# An antibody Fv against a PrcB family protein

Our target is a protease complex subunit of the PrcB family from Virgibacillus, or possibly one domain of it. The site is a set of strands and adjoining loops, combining a hydrophobic patch with a stretch rich in lysine and arginine.

Target sequence: MSDKLAFQKTKVDAAPDNVQEWIRQNRSKQQNKVFRENGKTYVVILLGQKTTGGYNVEMEQIRRAKTENGNSINLVSYSVTEPEQGSINIQVLTYPMAIAVLDGEVKGEFQFKRKKNGEK

Starting antibody: VH: QVQLVESGPALVKPTQTLTLTCSFSGFSLSTVGTAVSWIRQPPGKALEWLALIDWEDDKYYSSSLKTRLTISKDTSKSQVVLTMTNMDPVDTATYYCARVSSTTTQSNYYFGLWGRGTLVTVSS VL: QPVLTQPPSASGTPGQRVTISCSGSSSNIGSSDVSWYQQVPGTAPKLLIYGNSSRPSGVPDRFSGSKSATSASLAISGLQSEDEADYYCAAWDYGLDFGFVFGGGTKLTVL

In silico complex, binder last:
């Protein structure tokens, strides 16, 4: 049985300065990173640069799981809403992202899995 | 020692269903970030990805072949099975199973180890 | 009709440097790491590069990889006759159905 971890969604400007700076430097590339700061854990998902609006990233679940050899990892499931084909969206550079904050400095590796839309 | 071995070789007739088993050792599909995938290669042609099943039992299929493919696993037997329906002579190929590894996410997936392949011939 | 575009062939003489390009899109190379595979005729493919530029144990350092935006490149320096093989790039694609996509392969000839 896996344990779900409680988290809150947060905005960039509410994150610690080093998290904000890393995002500023890296947001054009698709990548994910975890920061442990001031008794909290910040989980960041960057989709990289997009040429239109209409993208949204949603963290669905963070859960702790054990492997067969007893190691623990933290699994982040997320989904992405993309602009619908044929829809009209603003033609501007965007940097879709999601940030979650968890209480405590959560130990262990984090792994990420993007779920297809309509999968639960 | 890590290895994967495909069943076969096989000779099937047009319209029949192909069933291939990948038997592997030295790793477990219970390991987070691990998956097993099927890839084929018609003689003299390029590699074509078919399907993948991961440690969470999530399944992914080639868009062009998804209506003909089913992938499943038996973690206790260290086996992955691919079923492909309505075989046609153009499906004649070497079929490979491969171990898929990642570091942090699907975007890091790569084929770390390949089986030797098995020839599937579809002929009347 | 491979999703990733590679030149169908490349050639060089022993000792030279050869590059093989791989062109994709934002849903594959733009969102995912590129891996490269070497296939000597009559054998299964073998992992050559993963994570865009990482070499597994046993792959000589004359093989290197790089990625920029939606394109990737494999470079082979100090070309040797045993490098004559087919080379494939691959990446995970977050497009319609999620899955791997391959390039069409590049046949490298050592002259």
């Amino acid at each position: 049985m896996s344990d779900k971890l409680a988290f809150q969604k947060t905005k960039v400007d509410a994150a610690p300065d080093n998290v904000q700076e890393w995002i500023r430097q890296n947001r054009s590339k698709q990548q994910n990173k975890v920061f442990r700061e001031n008794g909290k854990t910040y989980v960041v998902i960057l989709l990289g640069q997009k040429t239109t609006g209409g993208y949204n990233v949603e963290m669905e679940q963070i859960r702790r799981a054990k492997t067969e050899n007893g190691n623990s990892i933290n699994l982040v499931s997320y989904s992405v809403t993309e602009p619908e084909q044929g829809s009209i969206n603003i033609q501007v550079l965007t940097y879709p992202m999601a940030i979650a904050v968890l209480d405590g400095e959560v130990k262990g590796e984090f792994q990420f899995k993007r779920k297809k839309n309509g999968e639960k | 020692q890590v290895q994967l071995v495909e069943s076969g070789p096989a000779l099937v007739k047009p319209t029949q269903t192909l069933t291939l088993t990948c038997s592997f050792s030295g790793f477990s599909l219970s390991t987070v970030g691990t998956a097993v995938s099927w890839i084929r290669q018609p003689p003299g042609k390029a590699l074509e990805w078919l399907a993948l099943i991961d440690w969470e039992d999530d399944k992914y299929y080639s868009s062009s072949l998804k209506t003909r493919l089913t992938i499943s696993k038996d973690t206790s037997k260290s086996q992955v099975v691919l079923t492909m329906t309505n075989m046609d002579p153009v499906d004649t190929a070497t079929y490979y199973c491969a171990r898929v590894s990642s570091t942090t996410t699907q975007s890091n997936y790569y084929f770390g180890l390949w089986g030797r392949g098995t020839l599937v011939t579809v002929s009347s | 009709q491979p999703v990733l575009t590679q030149p169908p062939s490349a050639s060089g003489t022993p000792g030279q440097r050869v590059t093989i390009s791989c062109s994709g899109s934002s849903s594959n190379i733009g969102s995912s790491d590129v891996s490269w595979y070497q296939q000597v005729p009559g054998t299964a493919p073998k992992l050559l590069i993963y994570g865009n530029s990482s070499r597994p144990s046993g792959v000589p350092d004359r093989f290197s990889g790089s990625k920029s935006a939606t394109s990737a490149s494999l470079a082979i320096s100090g070309l040797q006759s045993e490098d004559e093989a087919d080379y494939y790039c691959a990446a995970w694609d977050y497009g319609l159905d999620f899955g791997f996509v391959f390039g069409g392969g590049t046949k490298l000839t050592v002259l």

The structures and binding effects we discuss are plausible, but all are predictions, not measurements. Numbering runs sequentially along each chain. Antibody residues are marked VH or VL, and all others belong to the target. Each candidate is built on the current lead, our best design so far, and compared with it.

## The heavy-chain loops and the light-chain rim

We begin with VH tyrosine 60 to glutamate, together with VL serine 31 to histidine. This candidate is predicted to bind on par with the starting design, which remains the current lead. VH Glu60 trades packing against Lys116 for a salt bridge, and VL His31 turns a grazing contact with Gln30 into a hydrogen bond. But the pose shifts, losing contacts with Ile73, Leu75 and Phe112, so gains and losses may cancel.

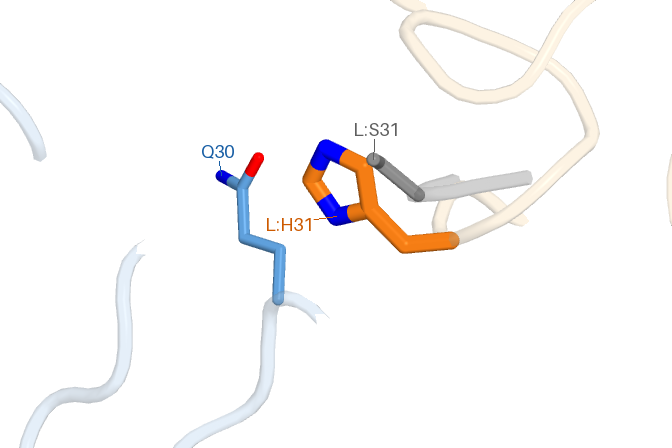
VL serine 31 to histidine beside Gln30, with the old binder laid onto the new pose, the old side chain gray, the new one orange and the target blue. Each close-up shows one of several predicted models, with close polar atoms joined by dashes; a bond that most other predictions lack is treated as absent in the text.

Next comes VH aspartate 58 to phenylalanine. Predicted affinity falls, and we set it aside. The aspartate forms salt bridges with Lys113 and Lys115, despite sitting near the like-charged Glu119. The ring lies against those lysines and Lys120, and the pose moves. Packing seems a poor substitute for charge here.

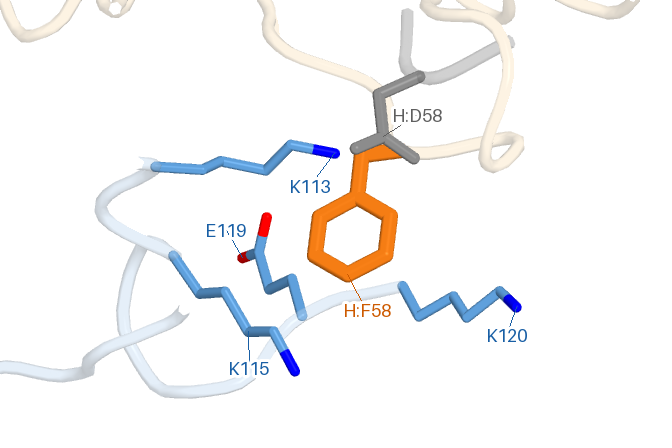
VH aspartate 58 to phenylalanine, with Lys113, Lys115, Glu119 and Lys120.

If we change VH valine 32 to isoleucine, the target is predicted to find an essentially unchanged partner. Either side chain rests on Thr67 and Ile73, so the extra carbon apparently fits without adding much. We keep the valine.

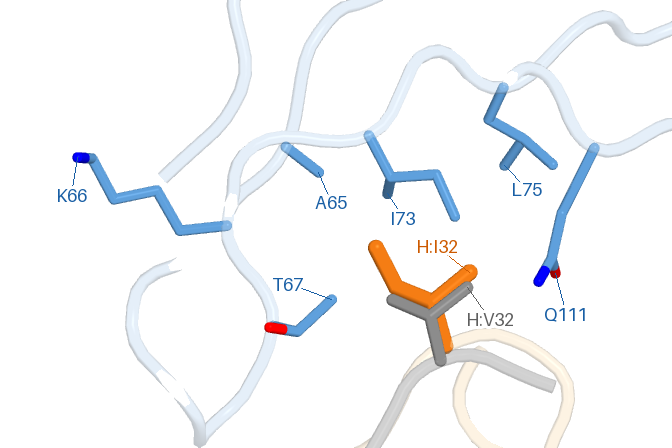
VH valine 32 to isoleucine, with Ala65, Thr67, Ile73 and Leu75.

VH tryptophan 55 to phenylalanine appears beneficial to predicted binding, and this candidate becomes the current lead. Both rings sit on Leu75, but now VH Thr31 also meets Thr67 and Glu68, and VH Val32 reaches Ala65. The smaller ring may let the neighboring CDR-H1 loop settle closer.

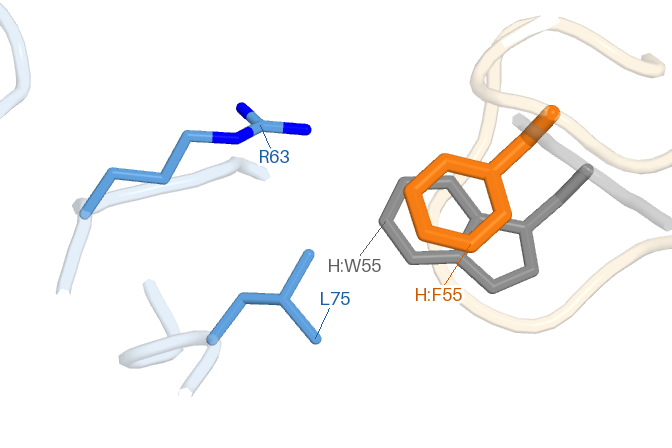
VH tryptophan 55 to phenylalanine, with Arg63 and Leu75.

VH aspartate 58 to lysine is expected to weaken binding severely, and we discard it. The model finds no reliable pose, so we cannot describe new contacts. A positive charge where aspartate paired with Lys113 and Lys115 would presumably repel them.

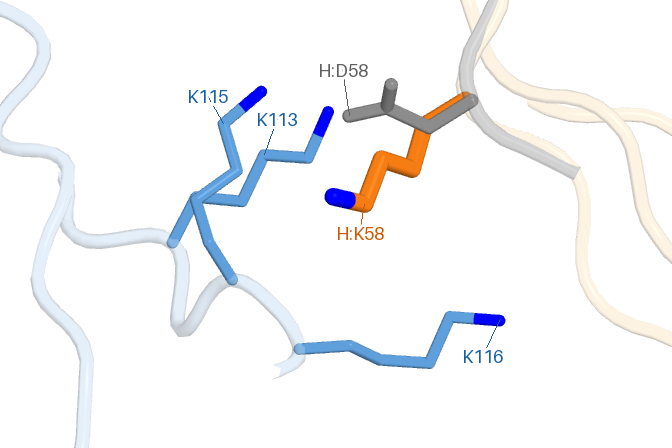
VH aspartate 58 to lysine, laid onto the earlier design's pose, with Lys113, Lys115 and Lys116.

VL tyrosine 94 to glutamate is predicted to be about equivalent to the current lead, which stays. In CDR-L3, packing against Arg114 becomes a salt bridge, while VL Ser31 loses its backbone hydrogen bond to Gln30. An added charge pair need not improve on the contact it replaces.

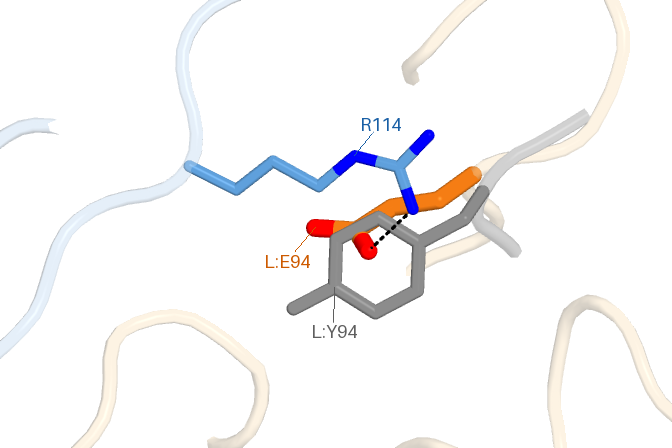
VL tyrosine 94 to glutamate, with Arg114.

## Around CDR-H2 and the base of CDR-H3

Now we pair VH aspartate 54 to glutamine with VH threonine 103 to tryptophan. The candidate is predicted to be a looser binder than the current lead, and is dropped. The salt bridge from VH Asp54 to Lys113 dwindles to a faint contact, and VH Glu56 and VH Asp58 let go of Lys115. VH Thr103 only brushed Glu109 and Gln111, and the tryptophan finds no lasting partner. Lost charge is a reasonable suspect, though either edit could contribute.

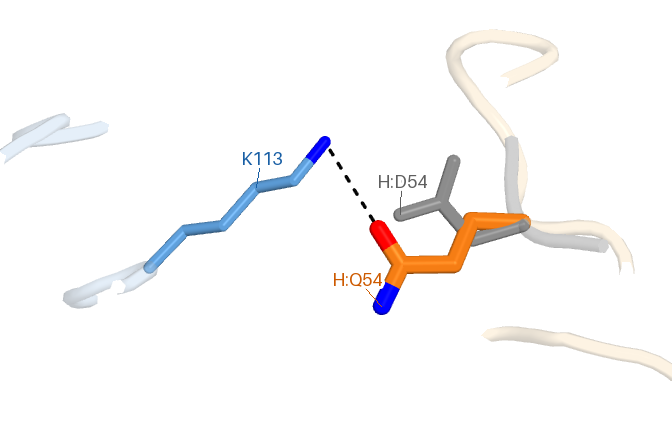
VH aspartate 54 to glutamine, with Lys113.

Then we have VH alanine 35 to glycine with VH phenylalanine 111 to leucine. Predicted affinity improves, and both edits enter the current lead. Neither position holds a steady target contact before or after, and VH Thr105 actually loses a hydrogen bond to the Phe112 backbone. The contacts do not explain this gain, and we cannot credit either edit alone.

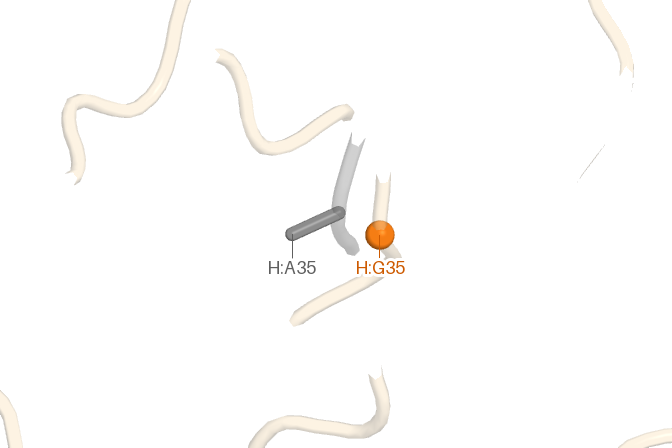
VH alanine 35 to glycine, with no target residue near enough to draw.

If we change VH phenylalanine 55 back to tryptophan, the target is predicted to find a much looser partner. The larger ring leaves Leu75 and lies against Lys113 instead. In both backgrounds, then, phenylalanine is favored, perhaps because it fits more easily over Leu75, and we keep it.

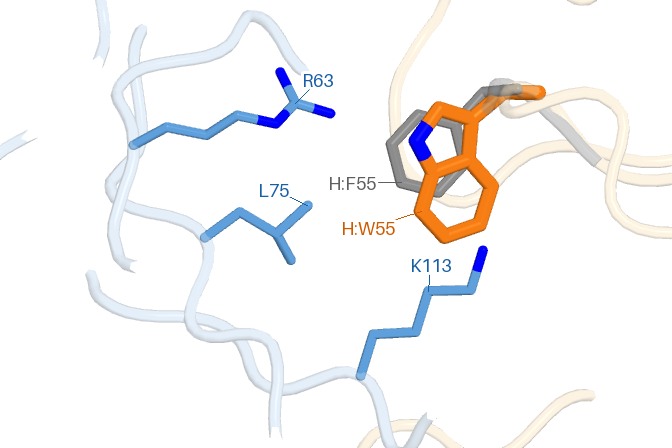
VH phenylalanine 55 to tryptophan, with Arg63, Leu75 and Lys113.

VH aspartate 54 to asparagine appears highly detrimental to predicted binding, and is rejected. Asparagine has nearly the same shape but no charge. The bridge to Lys113 disappears, the pose shifts, and VH Glu56 and VH Asp58 again lose Lys115. This edit stands alone, which strengthens the inference that the charge here supports the whole acidic cluster.

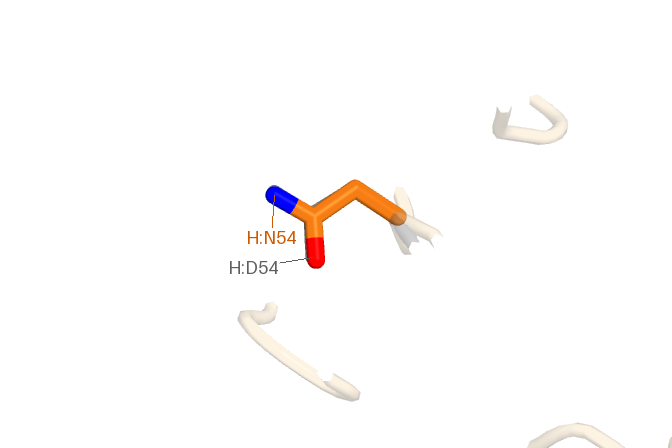
VH aspartate 54 to asparagine, with the old binder laid onto the new pose and no target residue near enough to draw.

VH glycine 33 to lysine, combined with VH arginine 99 to isoleucine, is expected to weaken binding greatly. VH Arg99 forms a salt bridge with Glu68, which isoleucine cannot do. The lysine, replacing a glycine with no steady contact, only grazes Glu68. In the shifted pose, VH Val32 leaves Ile73 and VH Phe55 leaves Leu75. We cannot separate the edits, and take neither.

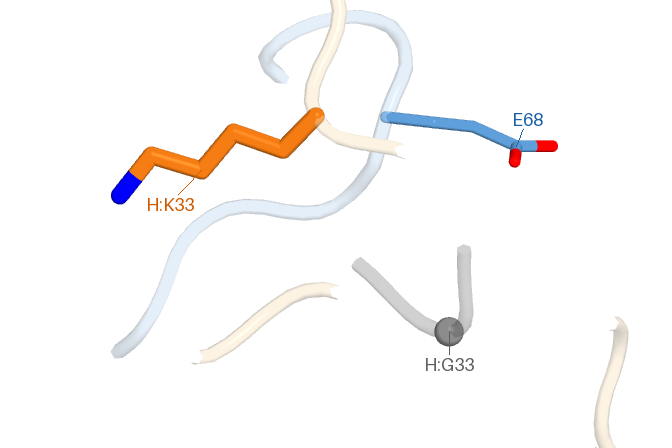
VH glycine 33 to lysine beside Glu68, with the old binder laid onto the new pose.

VH glycine 33 to alanine with VH glutamate 56 to valine is predicted to bind worse than the current lead, which stands. The glutamate bridges to Arg63, Lys113 and Lys115, whereas valine merely skims Leu75 and Lys113. The alanine gains a slight touch on Gln111, and the pose shifts. Lost charge may be responsible, but so may replacing the glycine.

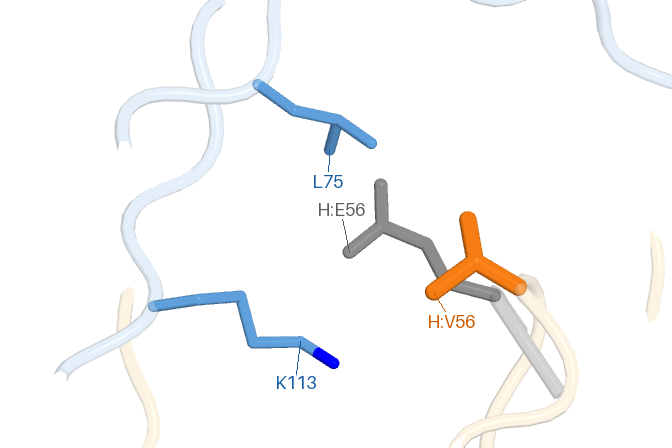
VH glutamate 56 to valine, with Leu75 and Lys113 and the old binder laid onto the new pose.

## CDR-L3, CDR-H3 and their neighbors

Consider VL aspartate 97 to tryptophan with VL phenylalanine 98 to glutamate. This candidate is modelled as a far looser binder, and goes no further. VL Phe98 lies along Arg114, Lys115 and Lys116, but glutamate hardly reaches Lys116. The tryptophan loses even the aspartate's faint contact with that lysine. Long basic side chains also offer nonpolar surface, and giving up that packing may be part of the cost.

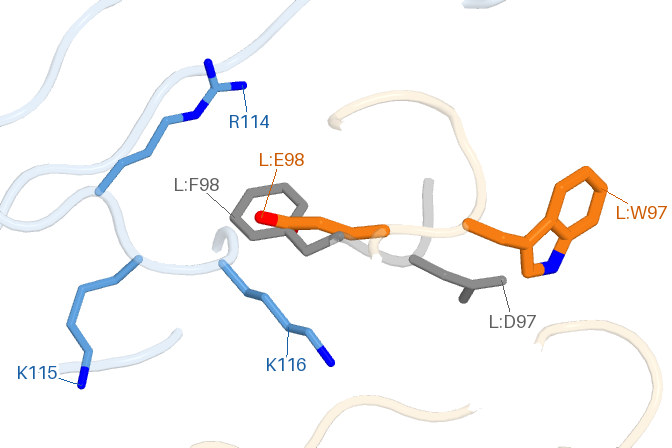
VL phenylalanine 98 to glutamate and VL aspartate 97 to tryptophan, with Arg114, Lys115 and Lys116.

For VH serine 107 to leucine, predicted affinity rises, and we adopt it into the current lead. The serine rested against Lys113. The leucine nestles against Gln111 and Phe112 and makes a backbone-to-backbone hydrogen bond with Phe112, as VH Thr105 now does too. VH Gln106 gains a hydrogen bond to Asn32. The nonpolar side chain probably helps seat CDR-H3 along this strand.

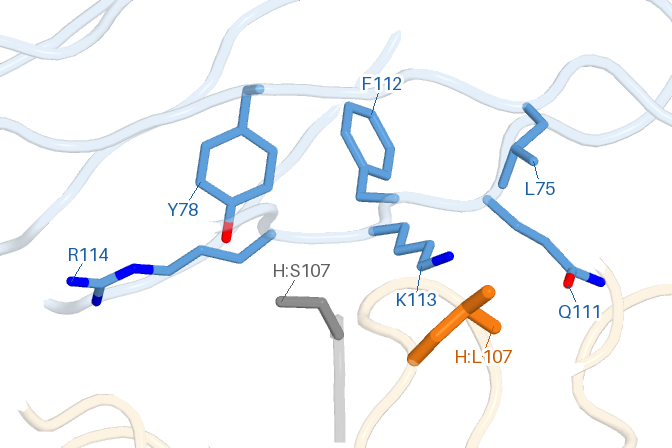
VH serine 107 to leucine, with Tyr78, Gln111, Phe112 and Lys113.

If we change VL phenylalanine 98 to isoleucine, the target is predicted to find much the same partner, so the current lead stays. Isoleucine keeps Lys116 but gives up Arg114 and Lys115, while VH Leu107 picks up Lys113. An aromatic ring therefore seems optional here when the replacement is hydrophobic.

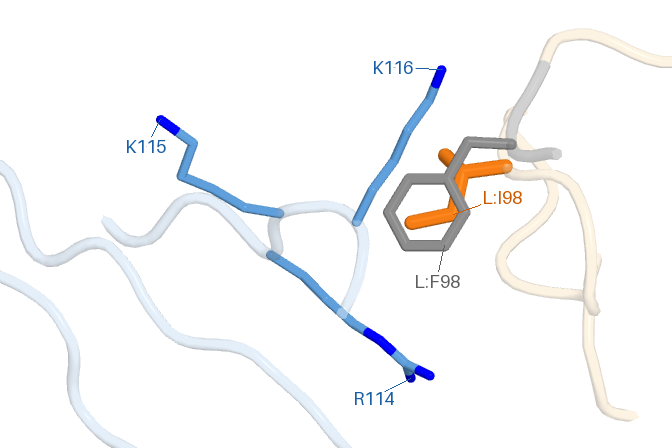
VL phenylalanine 98 to isoleucine, with Arg114, Lys115 and Lys116.

VH valine 32 to asparagine with VL tyrosine 94 to isoleucine appears detrimental to predicted binding, and we leave both behind. Asparagine keeps the Ala65 contact and the backbone bond to Lys66, and adds a hydrogen bond to Gln111, but no longer packs against Lys66 or Ile73. VL Ile94 rests on Arg114 as tyrosine did. That points toward the polar edit, without isolating it.

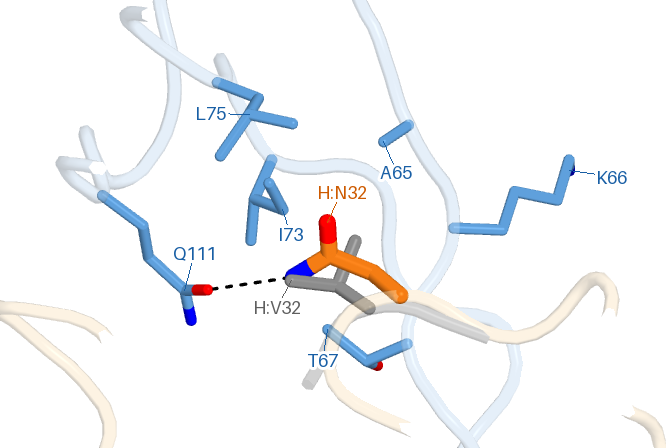
VH valine 32 to asparagine, with Ala65, Lys66, Ile73 and Gln111.

VH aspartate 58 to serine with VH leucine 107 to serine is expected to weaken binding sharply, and is not kept. VH Ser58 offers a hydrogen bond to Lys113 in place of salt bridges to Lys113 and Lys115. VH Ser107 loses hold of Gln111 and Phe112. Given the earlier single edits at these positions, both probably contribute.

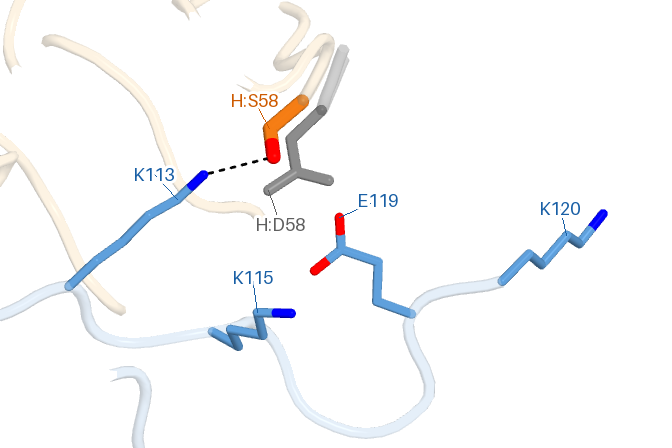
VH aspartate 58 to serine, with Lys113, Lys115, Glu119 and Lys120.

## The interface as a whole

Our best design carries four VH edits: alanine 35 to glycine, tryptophan 55 to phenylalanine, serine 107 to leucine and phenylalanine 111 to leucine. It is predicted to bind far better than the start, with a confidently modelled interface.

Final antibody: VH: QVQLVESGPALVKPTQTLTLTCSFSGFSLSTVGTGVSWIRQPPGKALEWLALIDFEDDKYYSSSLKTRLTISKDTSKSQVVLTMTNMDPVDTATYYCARVSSTTTQLNYYLGLWGRGTLVTVSS VL: QPVLTQPPSASGTPGQRVTISCSGSSSNIGSSDVSWYQQVPGTAPKLLIYGNSSRPSGVPDRFSGSKSATSASLAISGLQSEDEADYYCAAWDYGLDFGFVFGGGTKLTVL

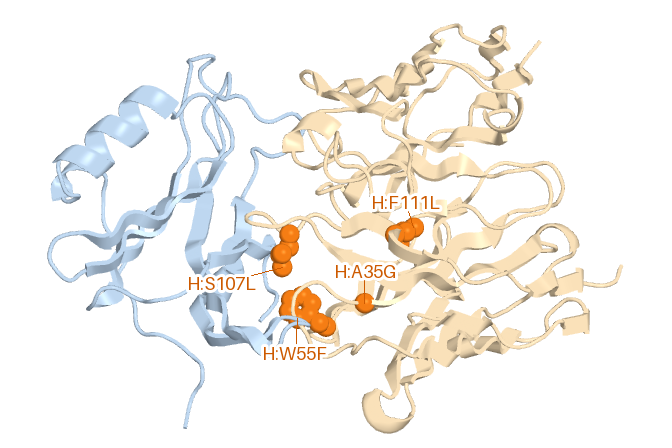
The final complex, with the target pale blue, the binder pale orange and side chains that differ from the start as orange spheres.

So what does this target want? The predictions favor an acidic CDR-H2, with VH Asp54, VH Glu56 and VH Asp58 facing Arg63, Lys113 and Lys115. They favor modest hydrophobic side chains nearby: VH Phe55 on Leu75, VH Leu107 along Gln111 and Phe112, and valine or isoleucine at VH 32 against Ile73. VL 98 accepts phenylalanine or isoleucine beside Lys116.

On the less direct evidence of paired edits, they also favor keeping VH Gly33, keeping VH Arg99 opposite Glu68, and carrying VH Gly35 and VH Leu111 together. They argue against neutralizing or reversing the acidic cluster, and against tryptophan at VH 55 or serine at VH 107. New salt bridges at the rim, to Arg114 or Lys116, bring no predicted gain in the candidates that make them.